The target is an addiction module antidote protein from unclassified Betaproteobacteria. The site on it is a short, acidic turn and the helices on either side, and the binder is a nanobody.

Target sequence: MAAAYLEAAIEDGDQGALMMALRHVAQAQGGVAEIARRSHLSREATYRMLSKDGNPELRSFTALLAGAGLRLSVRPMESRVKKAA

Starting nanobody: QLQLVESGGGLVQAGGSLRLSCTASGFTRTMGWFRQGPGKEREFVASIGRFTGSTNYADSVKGRFTISRDNAKNTLYLQMNSLKSEDTAVYYCAARARIPAFPSPFEDDVDYWGKGTRVTVSS

Predicted starting complex, target first:
């Protein structure tokens, strides 16, 4: 649920939407303050990062994911040229 | 080559309402509205995600404007209520179609713009 929700936000391509999606995940997992505690981040910084205008450093973003029980992964971009008629 | 076509602009009295539409000719991700008032820079109004439906509004329009979309019709809407003279502007449909390696602020990475539709709010 949490991972699929975040992946939908990634597919939207909007950074603000991604930060808000992560805020909603945090709210479902005991609150933003609890995720800040798990991630070893200050509460103030975490509330600021999980906002429409949030722009966390990579280390903070990955710490927030880990606090929510998630990790980054990557995959290749899909080639559109290879589809046959 | 994605095309965005706005409609619904016009003249309306203060306190009134209008609904703008924007039809896209192909696949879009986040879509939104921007506006440019007389003598002002273009400013963000609202956006909505394709997959999440996540919305964002400029502070000046929160509670008065509602953005929505119908993905089956490739159509974006803006319901504008309680209109004020400050809302007078050309309203532009905006869309992101491509995906970057990592999400970016919508306002920074619009792929396609409509030609705009004029909204005039009279006293």
């Amino acid at each position: 649920m949490a991972a699929a929700y975040l992946e939908a936000a990634i597919e939207d391509g909007d950074q603000g939407a991604l930060m808000m999606a992560l805020r909603h995940v945090a709210q479902a997992q005991g609150g933003v303050a609890e995720i800040a505690r798990r991630s070893h981040l200050s509460r103030e910084a975490t509330y600021r990062m999980l906002s429409k205008d949030g722009n966390p450093e990579l280390r903070s973003f990955t710490a927030l994911l880990a606090g929510a029980g998630l990790r980054l992964s990557v995959r290749p971009m899909e080639s559109r040229v290879k589809k046959a008629a | 080559q994605l095309q965005l076509v706005e409609s619904g602009g016009g003249l309306v009295q203060a306190g009134g309402s209008l609904r703008l539409s924007c039809t896209a000719s192909g696949f879009t991700r986040t879509m939104g509205w921007f506006r440019q008032g007389p003598g002002k820079e273009r400013e963000f109004v609202a956006s909505i995600g394709r997959f999440t439906g996540s919305t964002n509004y400029a502070d000046s329009v929160k509670g008065r404007f509602t953005i929505s979309r119908d993905n089956a019709k490739n159509t974006l809407y803006l319901q504008m209520n309680s209109l004020k003279s400050e809302d007078t502007a050309v309203y532009y449909c905006a869309a992101r179609a491509r995906i970057p390696a990592f999400p970016s602020p919508f306002e920074d990475d619009v792929d396609y713009w409509g030609k705009g539709t004029r909204v005039t709010v009279s006293s």

Numbering runs sequentially along each chain, without an antibody scheme, and residues belong to the nanobody unless marked as the target's. All structures and binding changes here come from computational prediction, and none is measured.

At the start, all three binding loops gather around target residues E11 to Q15. R29 and T30 in CDR1 and R50, F51 and T52 in CDR2 converge on target D12, while CDR3 lies across the turn and reaches target L18 and F61. Each mutant is made from the running best, initially this design, and compared with it.

What does F51K/I99S do to the complex? It is predicted to destabilize it. F51 rests against target A8, E11 and D12. Lysine gives up the packing against target D12 and forms a salt bridge with target E11, while R29 loses its own bridge to that residue. In CDR3, serine drops the contact I99 makes with target E11. The mutant seems to trade one ion pair for another while shedding nonpolar contact.

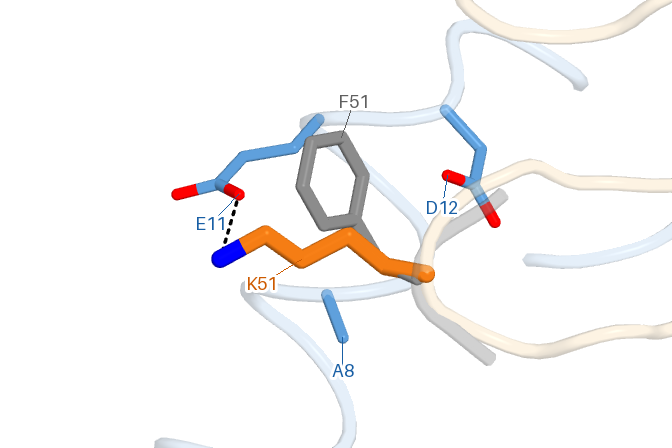
F51K beside target A8, E11 and D12, with the old side chain gray, the new one orange and target residues blue. Each close-up shows one of several predicted models, with close polar atoms joined by dashes; the discussion ignores those that don't recur across predictions.

How does R29G/P105S fare? This pair is predicted to impair binding severely. R29 engages both the charge and the backbone of target E11, and P105 leans on target Q15. The mutant cannot be placed reliably, so its contacts are unknown. Removing a charged anchor and loosening CDR3 could each contribute.

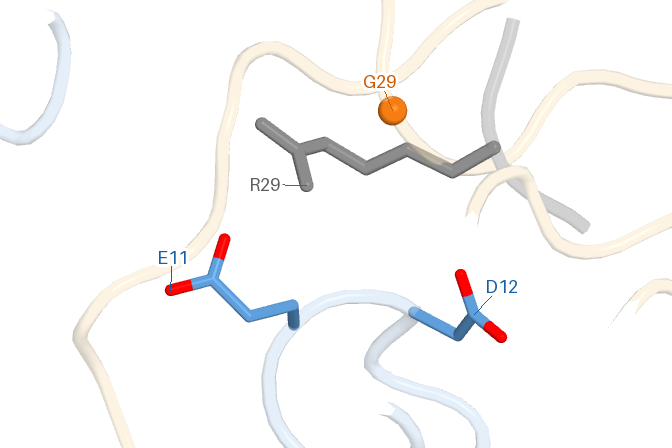
R29G with target E11 and D12.

What happens with G49R/R96K? Binding is predicted to diminish sharply, again with no dependable structure. G49, in CDR2, only grazes target D12 and may leave little room for arginine. R96, in CDR3, hydrogen-bonds to the backbone of target G13, and lysine keeps its charge but lacks its flat, branched hydrogen-bonding group. Either substitution could be responsible.

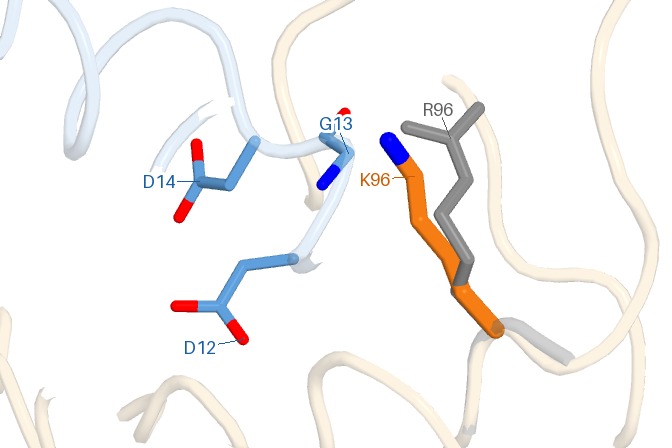
R96K near target D12, G13 and D14, with the mutant overlaid on the earlier design's pose.

And T52I/I99R? This mutant is predicted to stabilize the complex and becomes the running best. Isoleucine surrenders threonine's side-chain hydrogen bond to target D12, but keeps the backbone bond and extends the packing from target A8 and A9 to target Y5. Where I99 simply touches target E11, arginine forms a salt bridge and also lies against target M77. T30 gains a backbone-to-backbone bond with target D12 and contact with target D14. Both substitutions look well matched, one to a nonpolar helix face and one to an acid, though their effects cannot be separated.

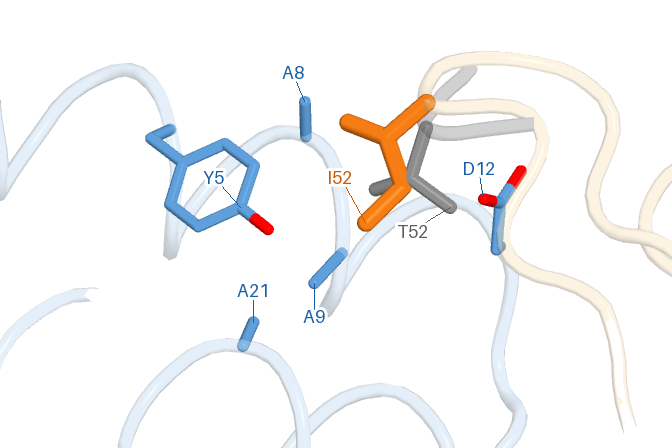
T52I among target Y5, A8, A9, D12 and A21.

With those substitutions carried forward, what follows from R29L/I52T? It is predicted to destabilize the complex greatly. Leucine can make neither the salt bridge nor the hydrogen bond that R29 offers target E11. Restoring threonine recovers the side-chain bond to target D12 but loses target Y5, and the new T30 contacts disappear. The recovered bond apparently cannot offset these losses.

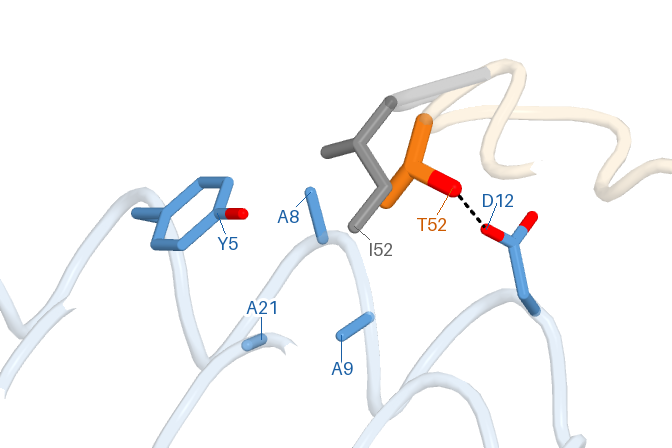
I52T among target Y5, A8, A9, D12 and A21.

How does CDR3 respond to P103F/S104G? The change is predicted to impair binding. Phenylalanine touches the same target residues as proline: I10, G13, D14, Q15 and L18. Glycine, however, loses the backbone hydrogen bonds that S104 makes with target G13 and Q15, and CDR1 loses bonds too, although others form elsewhere. Even bonds made by the backbone can depend on side chains, perhaps here because proline and serine hold the loop in shape.

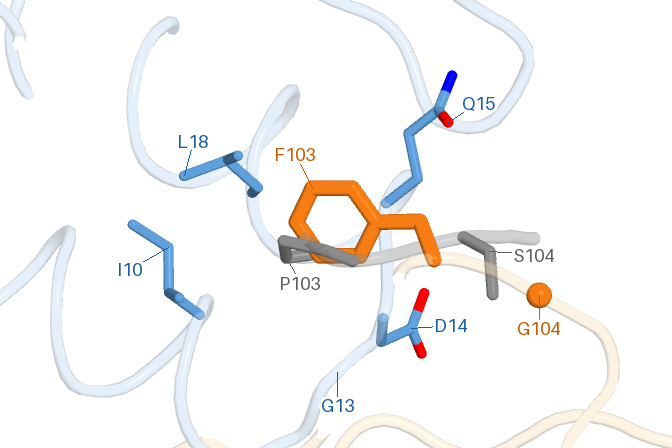
P103F/S104G with target I10, G13, D14, Q15 and L18.

What is the effect of G53T/R99N? It is predicted to diminish binding drastically, and no trustworthy arrangement of the complex emerges. Asparagine is neutral and short, so it cannot reproduce the R99 salt bridge with target E11 and may not reach target M77. G53 hardly meets target D12, but glycine can adopt backbone angles that a branched threonine resists, which may matter for the CDR2 turn.

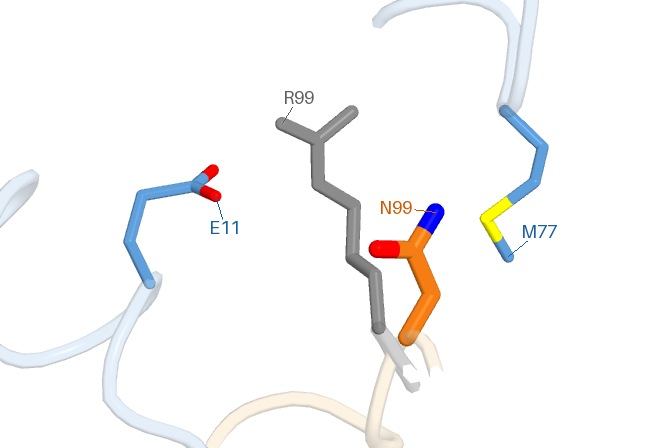
R99N with target E11 and M77, the mutant superimposed on the earlier design's pose.

What about G53T/S54N? This too is predicted to impair binding severely. T53 finds no lasting partner, and N54 only brushes target A17 and M20, much as serine brushes target A17. Such small contact changes do not explain the result, although the shared G53T suggests strain in the loop.

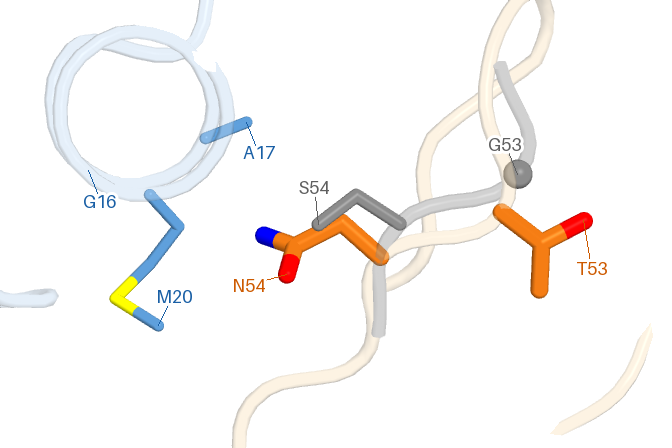
G53T/S54N near target G16, A17 and M20.

Where does R50F/P103W lead? It is predicted to destabilize the complex substantially. Position 50 keeps its backbone bond to target D12 but loses a positive charge near an acidic surface. Tryptophan retains most of proline's neighbors, though not target I10. R29 and T30 each lose a hydrogen bond to the target backbone, while N56 and R96 gain bonds. Similar shifts accompany P103F/S104G, so a large ring at 103 may disturb how the loops sit.

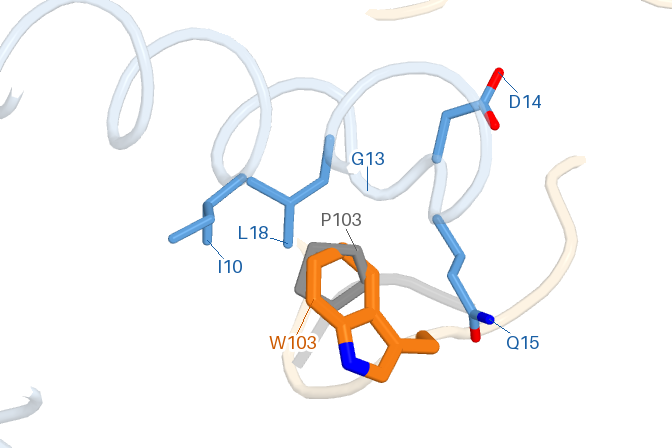
P103W with target I10, G13, D14, Q15 and L18.

Does S47R/F51Y help or hurt? It is predicted to diminish binding. At the base of CDR2, S47 scarcely reaches target D14, whereas arginine forms a salt bridge with it. Tyrosine preserves the F51 contacts with target A8, E11 and D12. The contacts leave the decline unexplained, but burying charged or polar groups costs them their water, and a new salt bridge need not repay that cost.

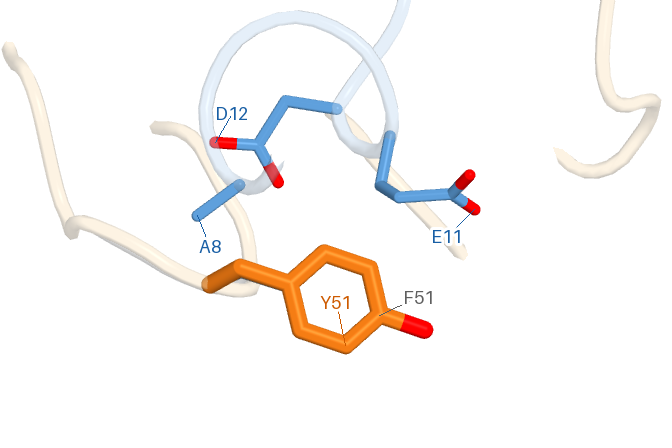
F51Y beside target A8, E11 and D12.

What comes of R50N/P105L? The pair is predicted to impair binding greatly, and the mutant's position on the target is uncertain. R50 bonds to target D12 through its backbone, which asparagine could also do, and P105 sits against target Q15. Lost positive charge and lost proline rigidity are both plausible causes, and both fit the earlier mutants at these positions.

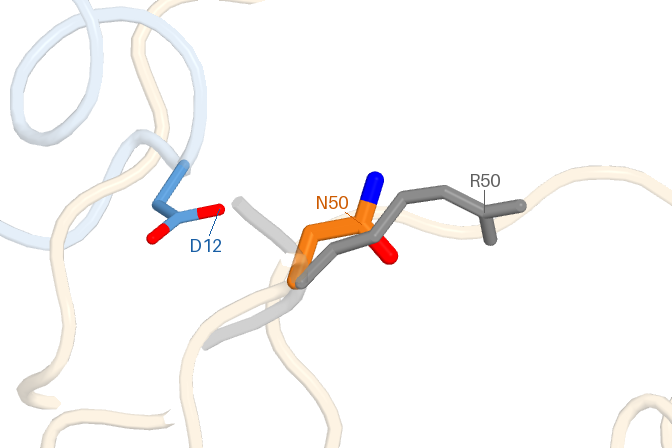
R50N next to target D12, with the mutant overlaid on the earlier design's pose.

How does the complex take T30P/P103W? These substitutions are predicted to destabilize it severely, leaving no reliable structure to inspect. T30 bonds to the backbone of target D12 through both its own backbone and its side chain, and proline has neither an amide hydrogen nor a hydroxyl to donate. Tryptophan may also crowd the place where P103 meets the target's turn.

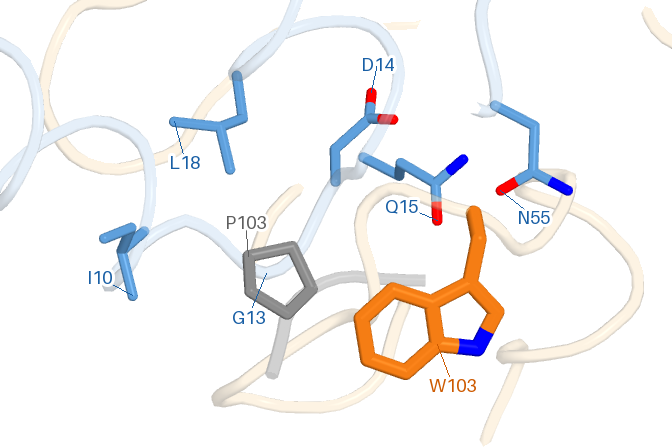
P103W with target I10, G13, D14, Q15, L18 and N55, the mutant superimposed on the earlier design's pose.

What would you expect of G53Y/R99K? It is predicted to diminish binding steeply. Lysine keeps the salt bridge with target E11 but loses arginine's contact with target M77, and tyrosine makes no consistent contact despite its size. Every replacement of G53 accompanies a large decline, which suggests that the loop needs glycine, though a second substitution is always present.

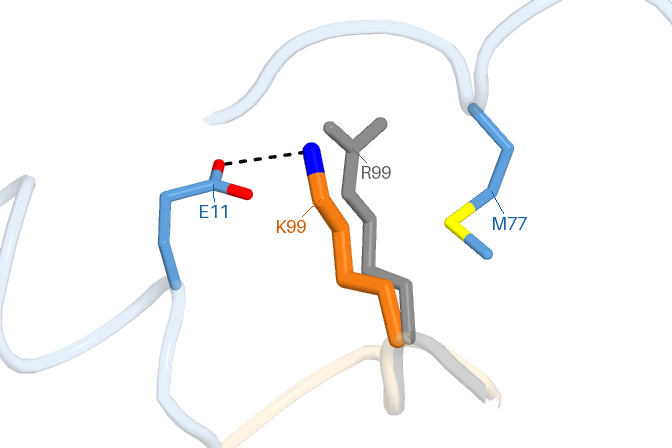
R99K with target E11 and M77.

And what of S54M/P100I? It is predicted to boost binding, and both substitutions pass into the running best. Where serine just grazes target A17, methionine stretches along target A17, M20, A21 and H24. A long, flexible, nonpolar chain seems to suit this helix face, which the shorter, polar serine and asparagine hardly reach. In CDR3, I100 exchanges proline's packing against target G13 for glancing contact with target G13 and M77, and F106 settles against target D14. Methionine offers the more visible explanation, but neither substitution is tested alone.

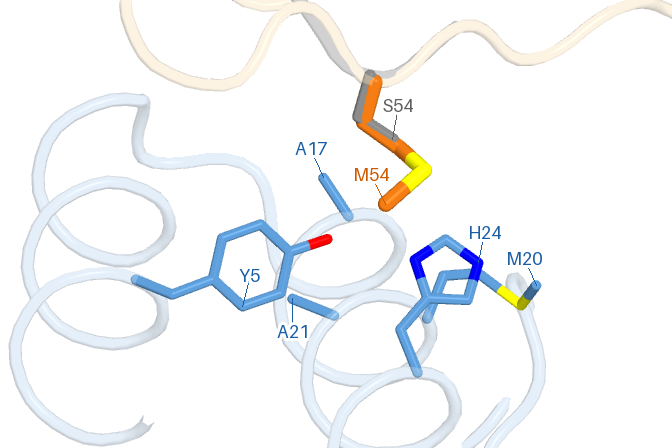
S54M with target Y5, A17, M20, A21 and H24.

What does T30I/F106W do to this design? It is predicted to impair binding. Isoleucine still touches target D14 but loses threonine's hydrogen bonds to target D12. Tryptophan keeps the F106 contact with target D14 and adds a backbone bond, yet E107 now lies close to that same acid. Lost bonds and repulsion between like charges probably outweigh the gain.

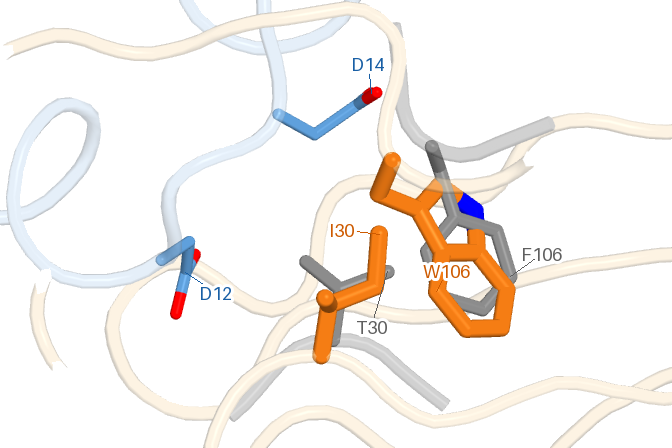
T30I/F106W with target D12 and D14.

How does T30R/S104N turn out? It is predicted to destabilize the complex greatly. Arginine still bonds to target D12, but without threonine's backbone-to-backbone link. Asparagine keeps serine's backbone bond with target Q15 and loses the one with target G13. R29 also loosens and M54 slips from target H24. G53 and R96 gain bonds, but these apparently cannot replace the original backbone pairing.

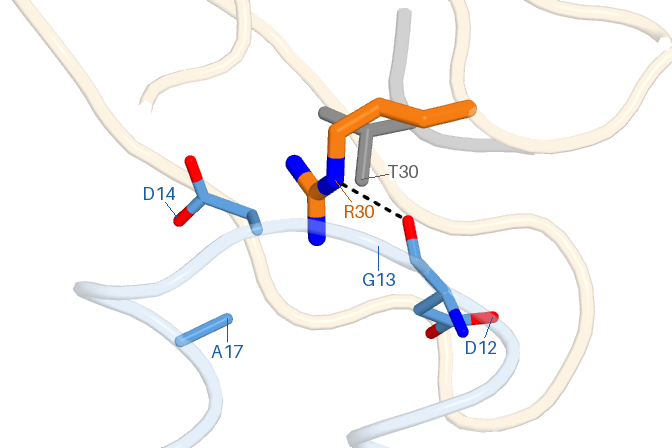
T30R with target D12, G13, D14 and A17.

The best design overall carries T52I/S54M/I99R/P100I. Together these are predicted to improve binding greatly over the start, with moderate confidence in the modelled interface.

Final nanobody: QLQLVESGGGLVQAGGSLRLSCTASGFTRTMGWFRQGPGKEREFVASIGRFIGMTNYADSVKGRFTISRDNAKNTLYLQMNSLKSEDTAVYYCAARARRIAFPSPFEDDVDYWGKGTRVTVSS

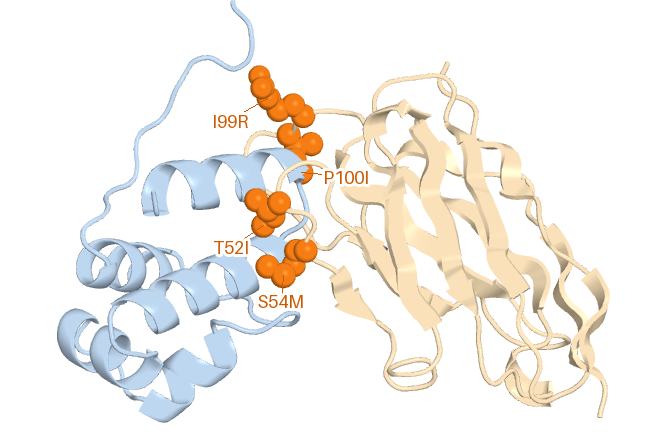
The whole final complex, with the target pale blue, the nanobody pale orange and the side chains that differ from the start as orange spheres.

The predictions favor a binder that grips the target's turn through backbone hydrogen bonds: T30 and positions 50 to 52 with target D12, and S104 with target G13 and Q15, supported by the side chain of R96. They favor arginines at 29 and 99 to pair with target E11. Around this polar center they favor nonpolar side chains, with F51 and I52 on the target helix bearing A8, methionine at 54 along target A17 to H24, and F102 against target L18 and F61.

Because the substitutions come in pairs, advice on any single position remains an inference. Still, the predictions favor keeping G49, G53, P103 and P105, which probably shape the loops. They weigh against large rings at 103, replacing T30 or S104, bringing an acid near target D14, and adding a positive charge merely because an acidic partner is within reach.